Shaping an antibody to an I42 family protease inhibitor

A phenylalanine sits in a surface loop of the target, with two tyrosines following it and charged side chains nearby. The protein is a protease inhibitor I42 family member from Oceanirhabdus seepicola, possibly a single domain of it, and the binder is an antibody Fv.

Target: MCEKYLKEKKGTISILPFIPYYLKVGEDFVIELKENHFSSFRWHLSNYDRDLISLISKKSFDLAPIHILGRKHIVIWKFRSFYYGKITLQFNLYRSWEGINSSVEKLIYYITII

Starting antibody: VH: QVQLVQSGAEVKKPGSSVKVSCKASGYTFTNYILNWVRQAPGQGLEWMGWIFPRHDSTYYNPKFKGRVTITADKSTSTAYMELSSLRSEDTAVYYCARSERGMAFAYWGQGTTVTVSS VL: DIVMTQSPDSLAVSLGERATINCRSSQSDFDLDDKYRYEWYQQKPGQPPKLLIYKASNRASGVPDRFSGSGSGTDFTLTISSLQAEDVAVYYCFHLGDEGYTFGGGTKVEIK

In silico complex, binder last:
């Protein structure tokens, strides 16, 4: 397990799609998304209320053994909360040049900051 | 009208502690982050930390390495910043500052001068 | 750790002329929305700082139209389009990084 991967998650709350979460102002949270290294499909975040949260880090980590075909990596999206309210985050998986209408997968995160 | 009124000036000896208060009025105290920022004579601004009074959640600038403690009393709408093991370089004006939606330091207290000398 | 570099350290400008202050951070943000992390503050002698600009370009309530902010990536600018006597102050940029809050070193603006 990469030491840098564990450091990135330290002091954060990992959240899952479609499950509502309650977070306190000032808590950091992470969304972990898998991408296939050999495909051109990438996760894209739709517009969101930047007054409530800020995307403070986005980093990729390769956790698969180097000899495995179909090598995948984890992209950690780290957010910090600054204001109370409800927010929905939407991620779509598509090739960047084809646009969101070509999305093959959608993840939705429901967050209430208190 | 949002107001942040701070305690008066203090003169302290090295090795002692100081506790500065910030009394808030004109808004719901538990709904906003309250920051502490200091400014040494002739120097720039330095963020020390903040508190969210609803949960007593705190964040500190690691530069102070546990010498700063920020607290809040919800019954009096007052925040406190305590700086321990004072040194001469801690001589500064200390400000409290309240966040706003999308703004880190929207409202400021008048400042409290702390002088550390032997 | 992020370092905020402000330039110039001081600036003398004639009344009614343009003043330009630059702020540069040592780290590039990974996102097209870097501007949401930048603010500008004004501090007159003997007074606490006052918020001028948030989200790089939005004027705070009561801030005159002559103040404007712009920039992208790591380079941000505060412009005073027509300097007035009451604008004599020290100006600070501010950035929220992933490791904390950082102010620039300040720019003293004076009347030439």
């Amino acid at each position: 397990m990469c030491e840098k991967y564990l450091k990135e998650k330290k002091g954060t709350i990992s959240i899952l799609p479609f499950i509502p979460y309650y977070l306190k102002v000032g808590e950091d949270f992470v969304i972990e998304l898998k991408e296939n290294h050999f495909s051109s499909f990438r996760w894209h975040l739709s517009n969101y209320d930047r007054d409530l949260i800020s995307l403070i880090s986005k980093k990729s980590f390769d956790l698969a053994p180097i000899h495995i075909l179909g090598r995948k990596h984890i992209v950690i999206w780290k957010f910090r909360s600054f204001y109370y309210g409800k927010i929905t985050l939407q991620f779509n998986l598509y090739r960047s040049w084809e646009g969101i209408n070509s999305s093959v997968e959608k993840l939705i995160y429901y967050i209430t900051i208190i | 009208q949002v107001q942040l009124v701070q305690s008066g000036a203090e003169v302290k000896k090295p090795g002692s502690s100081v506790k500065v208060s910030c009394k808030a009025s004109g808004y719901t105290f538990t709904n906003y982050i309250l920051n502490w920022v200091r400014q040494a004579p002739g120097q720039g601004l330095e963020w020390m930390g903040w508190i969210f009074p609803r949960h007593d959640s705190t964040y500190y600038n690691p530069k102070f390495k546990g010498r700063v403690t920020i607290t809040a009393d919800k019954s009096t709408s007052t925040a406190y910043m305590e700086l321990s093991s004072l040194r001469s370089e801690d001589t500064a004006v200390y400000y409290c500052a309240r966040s706003e939606r999308g703004m880190a330091f929207a409202y400021w207290g008048q400042g409290t001068t702390v002088t550390v000398s032997s | 750790d992020i370092v905020m570099t402000q330039s110039p350290d001081s600036l003398a400008v004639s009344l009614g002329e343009r003043a330009t202050i630059n702020c540069r951070s040592s780290q590039s943000d990974f996102d097209l929305d870097d501007k949401y992390r930048y603010e500008w503050y004004q501090q007159k002698p003997g007074q606490p700082p006052k918020l001028l600009i948030y989200k790089a370009s939005n004027r705070a309530s009561g801030v005159p139209d002559r103040f404007s902010g712009s920039g992208s990536g790591t380079d941000f600018t505060l412009t005073i389009s027509s300097l007035q006597a009451e604008d004599v102050a020290v100006y600070y940029c501010f950035h929220l990084g992933d490791e904390g809050y950082t102010f620039g070193g300040g720019t003293k603006v004076e009347i030439k």

Every structure and every effect on binding here comes from computation, with nothing measured. HC and LC mark the antibody's heavy and light chains, each numbered sequentially, and three-letter residues without a chain label belong to the target. Each design is built on the current lead and compared with it, beginning with the starting antibody.

Q: HC Ser57, in CDR-H2, grazes Lys24 and Val25. Is HC S57W positive, negative or null for affinity?

A: Strongly negative, the prediction says. No reliable complex emerges, perhaps because an indole is too bulky this close to the target's backbone.

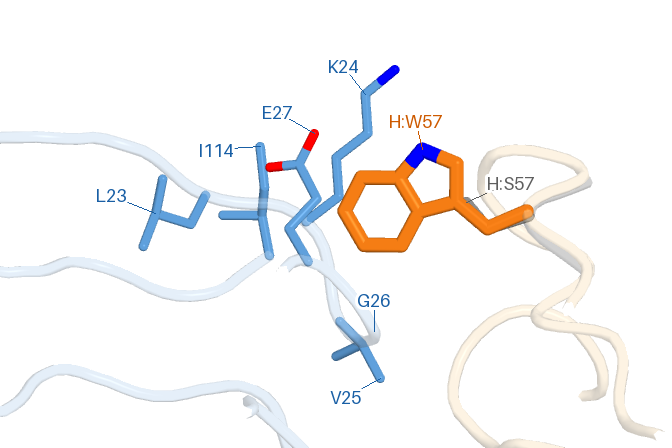
HC S57W overlaid on the earlier pose near Lys24, Val25 and Gly26, with the old side chain gray, the new one orange and target residues blue. Only one of the repeated predictions is pictured each time, with dashes for its possible hydrogen bonds; some don't hold up in repeat predictions, and the text doesn't count them.

Q: HC Gly102 lightly touches Asp51, and LC Asp33 forms a salt bridge with Arg50. Is HC G102L + LC D33N an upgrade?

A: No, a predicted downgrade. The leucine rests against Asp51, but the neutral asparagine makes no lasting contact, and LC Arg37 loses its hydrogen bond to the Leu55 backbone. Trading a charge pair for a greasy group beside a carboxylate may be the cost.

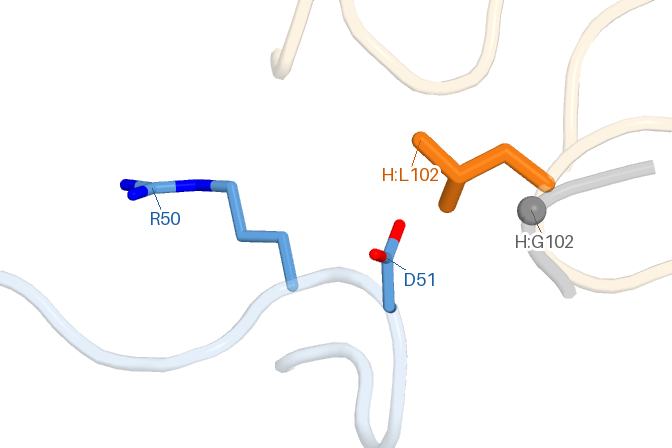
HC G102L beside Arg50 and Asp51.

Q: HC Trp50 lies against Gly26. Would HC W50V lose grip on the target?

A: Yes, the modelled grip loosens greatly, leaving no trustworthy pose. Glycine exposes flat backbone that a broad ring can cover, and valine is probably too short to reach it.

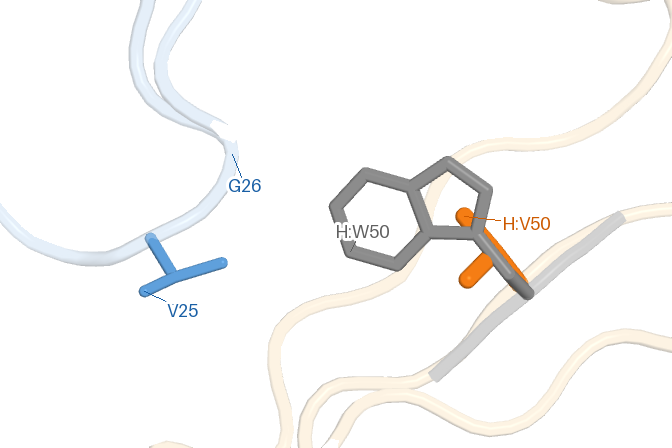
HC W50V superimposed on the earlier pose by Val25 and Gly26.

Q: Back at HC Ser57, with its light touch on Lys24 and Val25, how does HC S57N rate for affinity?

A: Positive, by prediction, and it becomes the current lead. The asparagine hydrogen-bonds to the Val25 backbone. Its amide seems to reach a little farther than serine's hydroxyl without tryptophan's bulk.

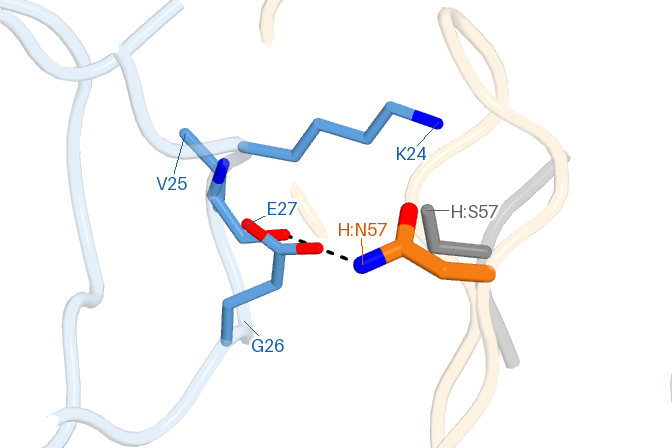
HC S57N next to Lys24, Val25, Gly26 and Glu27.

Q: LC Asp31, in CDR-L1, has no persistent target contact. Is LC D31G an upgrade?

A: More of a sidegrade in the model, so the current lead stays. The glycine touches nothing either. Neighboring LC Leu32 and LC Asp33 pick up contacts with Arg50, suggesting a loop that can resettle at little gain or cost.

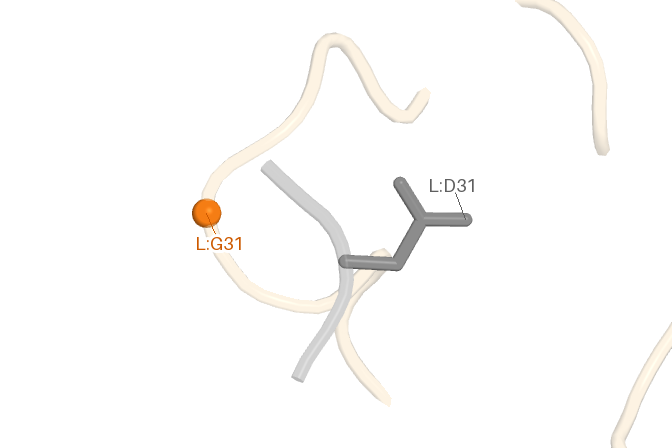
LC D31G with the old binder laid onto the new pose and no target residue near enough to draw.

Q: HC His55 contacts Lys24 and Ile114 and hydrogen-bonds to the latter's backbone. LC Phe30 lies on Ile56 and Ser57, and LC Tyr36 on Arg50. Would HC H55Y + LC F30L + LC Y36W lose grip?

A: No, the computed grip stays about the same, and the design is set aside. The tyrosine keeps the histidine's contacts, the tryptophan stays on Arg50, and the leucine spans Leu55 to Lys58. Each replacement appears to do much the same job as its predecessor.

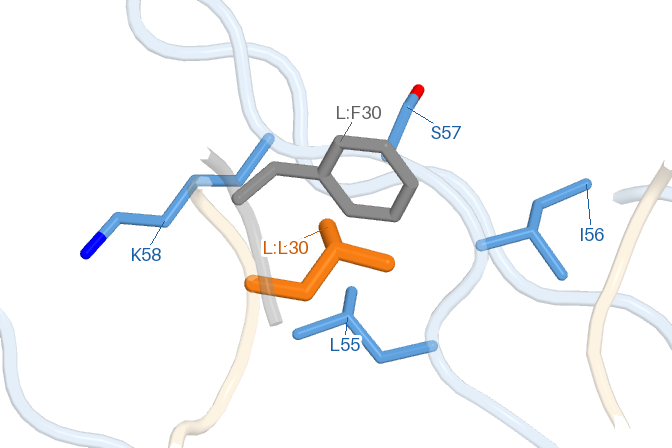
LC F30L along Leu55, Ile56, Ser57 and Lys58.

Q: HC Trp50 covers Gly26, and HC Tyr59 hydrogen-bonds to Arg80. HC Arg101, in CDR-H3, pairs with Asp49 and Asp51 and leans on Tyr83. How does HC W50Y + HC Y59A + HC R101L rate?

A: Strongly negative for predicted affinity, with no dependable pose. A smaller ring, a removed hydrogen-bonding group and a lost charge arrive together, so the blame cannot be assigned.

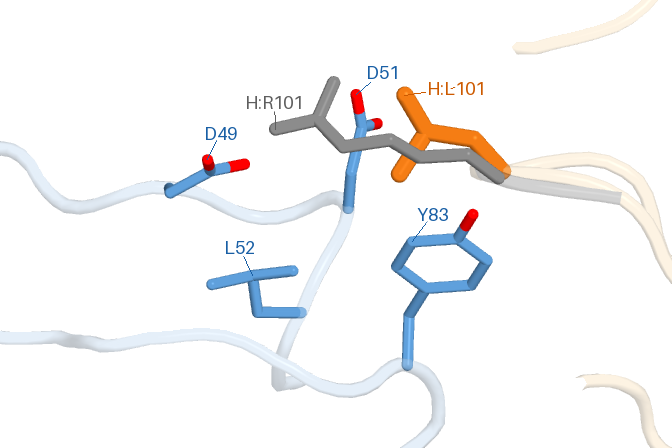
HC R101L placed on the earlier pose near Asp49, Asp51 and Tyr83.

Q: HC Tyr32 touches Tyr83, HC Ile33 touches Val25 and Phe82, and LC Tyr36 touches Arg50. Is HC Y32R + HC I33S + LC Y36G an upgrade?

A: No, a steep predicted downgrade, and the model cannot place the antibody with confidence. All three substitutions remove aromatic or hydrophobic surface, which plausibly undermines the packing.

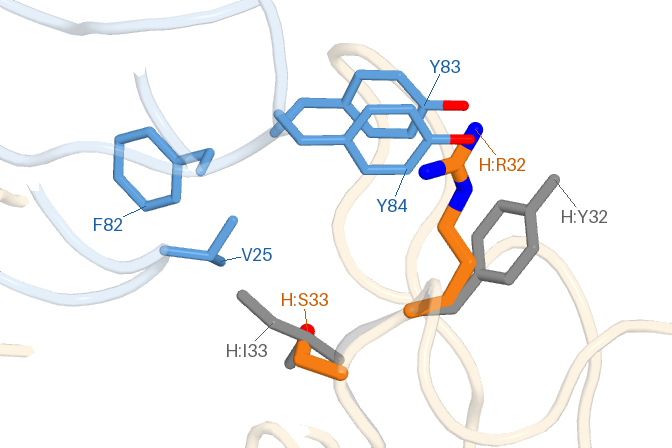
HC I33S and HC Y32R overlaid on the earlier pose by Val25, Phe82, Tyr83 and Tyr84.

Q: HC Arg101 bridges Asp49 and Asp51 while resting on Tyr83. Would HC R101H alone lose grip?

A: Yes, the expected grip loosens sharply, and no convincing complex forms. Histidine is shorter and mostly uncharged, so it may give up the salt bridges without offering enough packing in return.

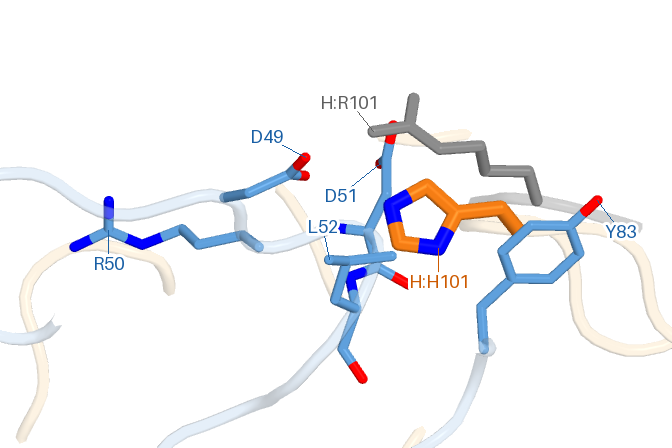
HC R101H set onto the earlier pose near Asp49, Asp51 and Tyr83.

Q: In the current lead, LC Asp33 only brushes Arg50, and LC Asp98 skims Ile56, Ser57 and Arg80. How does LC D33Y + LC D98W rate?

A: Negative, according to the prediction. The tyrosine lies on Arg50, and the tryptophan meets Ile56 and makes a backbone hydrogen bond to Arg80, but HC Ile33 leaves Phe82. That loss may outweigh the new contacts, as may removing negative charges near basic residues.

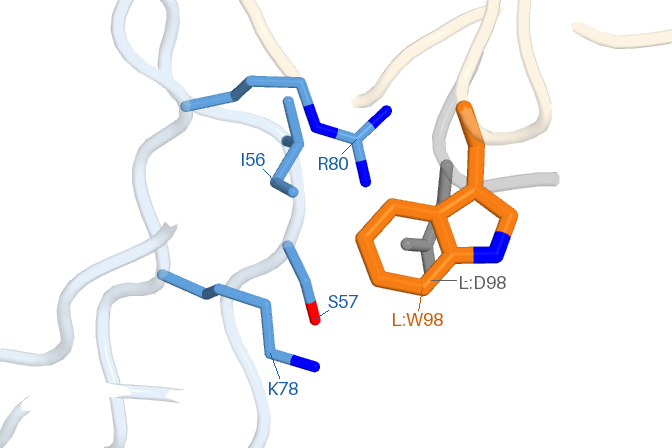
LC D98W among Ile56, Ser57, Lys78 and Arg80.

Q: HC Phe52 sits on Val25, and LC Leu96, in CDR-L3, sits on Phe82. Is HC F52H + LC L96Y an upgrade?

A: Yes, a predicted upgrade, and both substitutions enter the current lead. The histidine stays on Val25, while the tyrosine keeps Phe82 and hydrogen-bonds to Ser54. HC Arg101 loses its salt bridge to Asp51. A ring with a polar tip seems suited to the Phe82 and Ser54 pair, though neither substitution is tested alone.

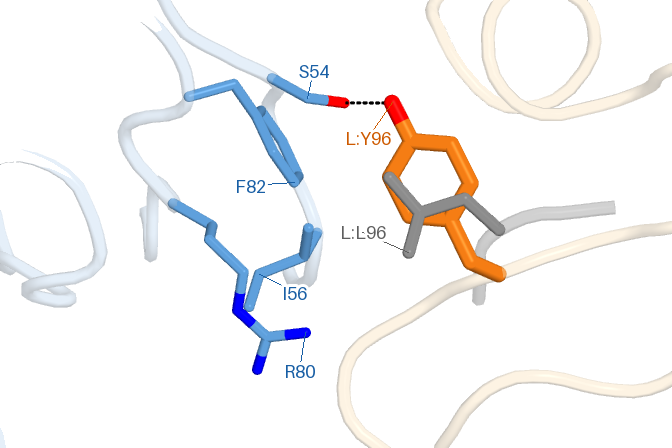
LC L96Y near Ser54, Ile56, Arg80 and Phe82.

Q: HC Arg101 now pairs with Asp49 and rests on Asp51 and Tyr83, while HC Gly102 grazes Asp51. Would HC R101D + HC G102N lose grip?

A: Yes, the modelled grip weakens drastically, with no credible pose. An aspartate facing the target's aspartates should be repelled, and the asparagine may add crowding.

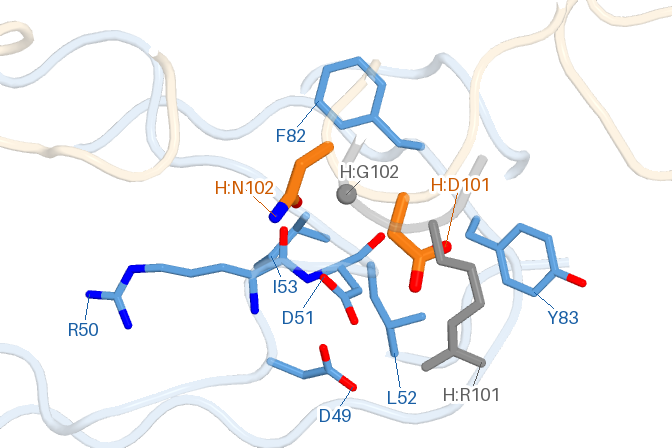
HC R101D and HC G102N superimposed on the earlier pose near Asp49, Asp51 and Tyr83.

Q: HC Asn57 hydrogen-bonds to the Val25 backbone, and LC Phe30 just reaches Lys58. How does HC N57S + LC F30E rate?

A: Strongly negative for computed affinity. The serine only brushes Val25, and the glutamate finds no stable partner. Undoing the earlier gain probably explains part of the drop, and a charge near hydrophobic Leu55 and Ile56 may contribute.

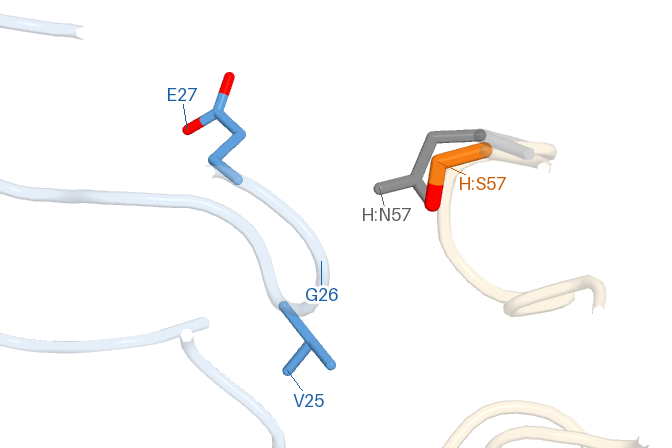
HC N57S beside Val25, Gly26 and Glu27.

Q: LC Phe30 grazes Lys58, and LC Gly97 grazes Ile56 and Arg80. LC Asp98 pairs with Lys78 and makes a backbone hydrogen bond with Ile56, though it lies near acidic Glu8 and Asp28. Is LC F30I + LC G97P + LC D98Y an upgrade?

A: No, a downgrade in the model. The isoleucine covers Leu55 to Lys58, the proline meets Phe82, and the tyrosine lies on Leu55 and Ile56. That packing apparently cannot repay the lost salt bridge and backbone bonding.

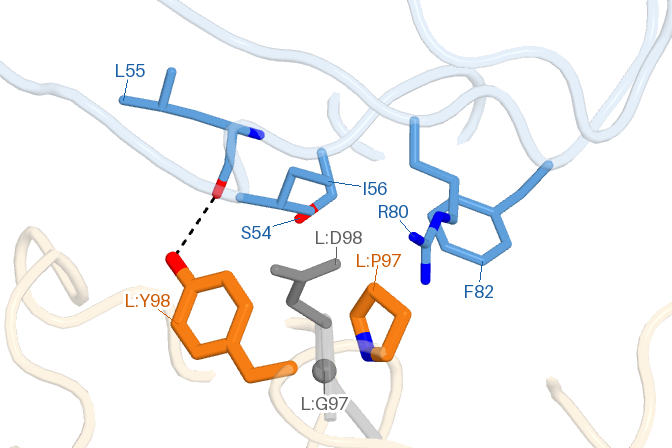
LC D98Y and LC G97P near Leu55, Ile56 and Phe82, with the old binder laid onto the new pose.

Q: HC Ile33 touches Val25 and Phe82, and HC Arg101 holds Asp49, Asp51 and Tyr83. LC Arg37 contacts Ile56 and hydrogen-bonds to the Leu55 backbone. Would HC I33F + HC R101F + LC R37T lose grip?

A: No, the predicted grip tightens, and all three join the current lead. HC Phe33 spans Val25, Gly26 and Phe82, HC Phe101 lies against Asp51 and Tyr83, and the threonine only skims Ser54 and Leu55. HC Met103 also reaches Phe82. Broader hydrophobic packing may make up for the lost polar bonds. Credit cannot be divided, but in this setting HC position 101 needs no positive charge.

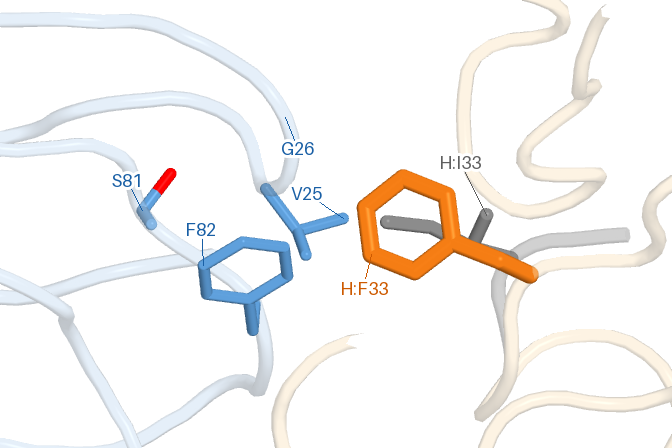
HC I33F by Val25, Gly26, Ser81 and Phe82.

Q: HC His52 rests on Val25. How does HC H52W rate?

A: Strongly negative, as computed, and no reliable pose remains. Phenylalanine and histidine both fit here, so the double ring is probably too large.

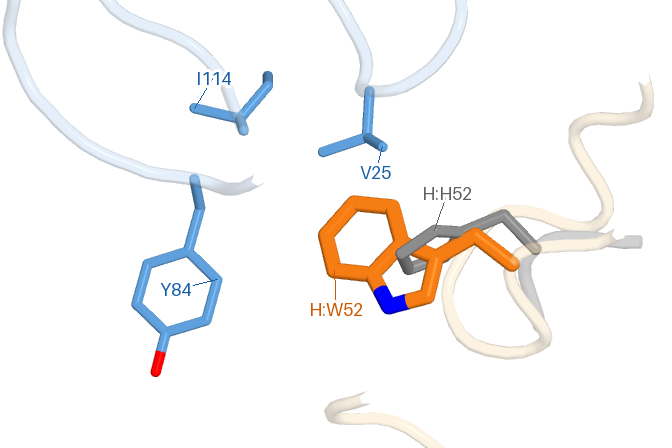
HC H52W near Val25, Tyr84 and Ile114.

Q: HC His55 contacts Lys24 and Ile114, with a hydrogen bond to the latter's backbone, while LC Phe30 now has no lasting contact. Is HC H55E + LC F30Y an upgrade?

A: No, a large predicted downgrade. The glutamate keeps Lys24 but loses Ile114, and the tyrosine just brushes Lys58. Histidine and tyrosine at HC position 55 both held Ile114, so the missing ring is a likely cause, although the paired substitution leaves doubt.

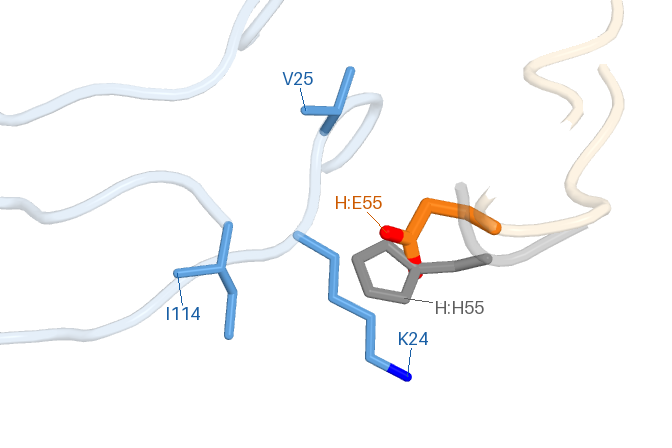
HC H55E beside Lys24, Val25 and Ile114.

The best design overall carries HC I33F + HC F52H + HC S57N + HC R101F + LC R37T + LC L96Y. Its modelled interface is confident, and it is predicted to bind far better than the starting antibody.

Final antibody: VH: QVQLVQSGAEVKKPGSSVKVSCKASGYTFTNYFLNWVRQAPGQGLEWMGWIHPRHDNTYYNPKFKGRVTITADKSTSTAYMELSSLRSEDTAVYYCARSEFGMAFAYWGQGTTVTVSS VL: DIVMTQSPDSLAVSLGERATINCRSSQSDFDLDDKYTYEWYQQKPGQPPKLLIYKASNRASGVPDRFSGSGSGTDFTLTISSLQAEDVAVYYCFHYGDEGYTFGGGTKVEIK

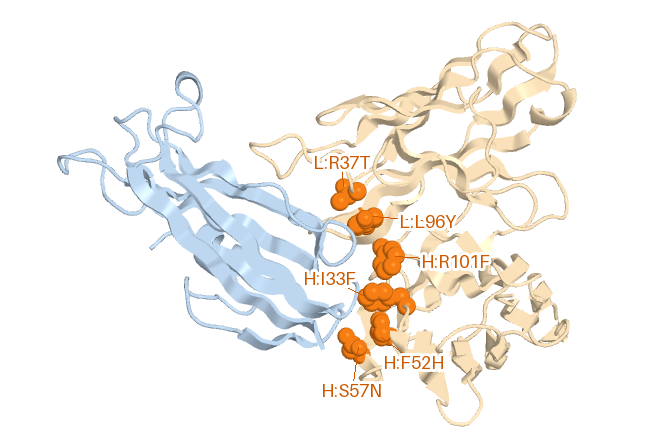
The whole final complex, with the target pale blue, the binder pale orange and side chains that differ from the start as orange spheres.

The predictions favor aromatic cover over Val25, Gly26, Phe82 and Tyr83. That means phenylalanine at HC 33 and HC 101 and tyrosine at LC 96, all gained in combination with other substitutions, with HC Tyr32 and HC Trp50 retained. Around Val25 and Ile114, they favor a single ring at HC 52, histidine or tyrosine at HC 55, and asparagine at HC 57 to bond with the backbone.

At the charged rim, they favor complementary partners: LC Asp34 for Arg50, LC Lys55 for Asp51, and LC Asp98 for Lys59 and Lys78. They disfavor tryptophan at HC 52 or HC 57, valine at HC 50 and histidine at HC 101. Designs with an acid at HC 55, HC 101 or LC 30, or a large ring in place of LC Asp98, also fare poorly in the model, though each carries other substitutions too.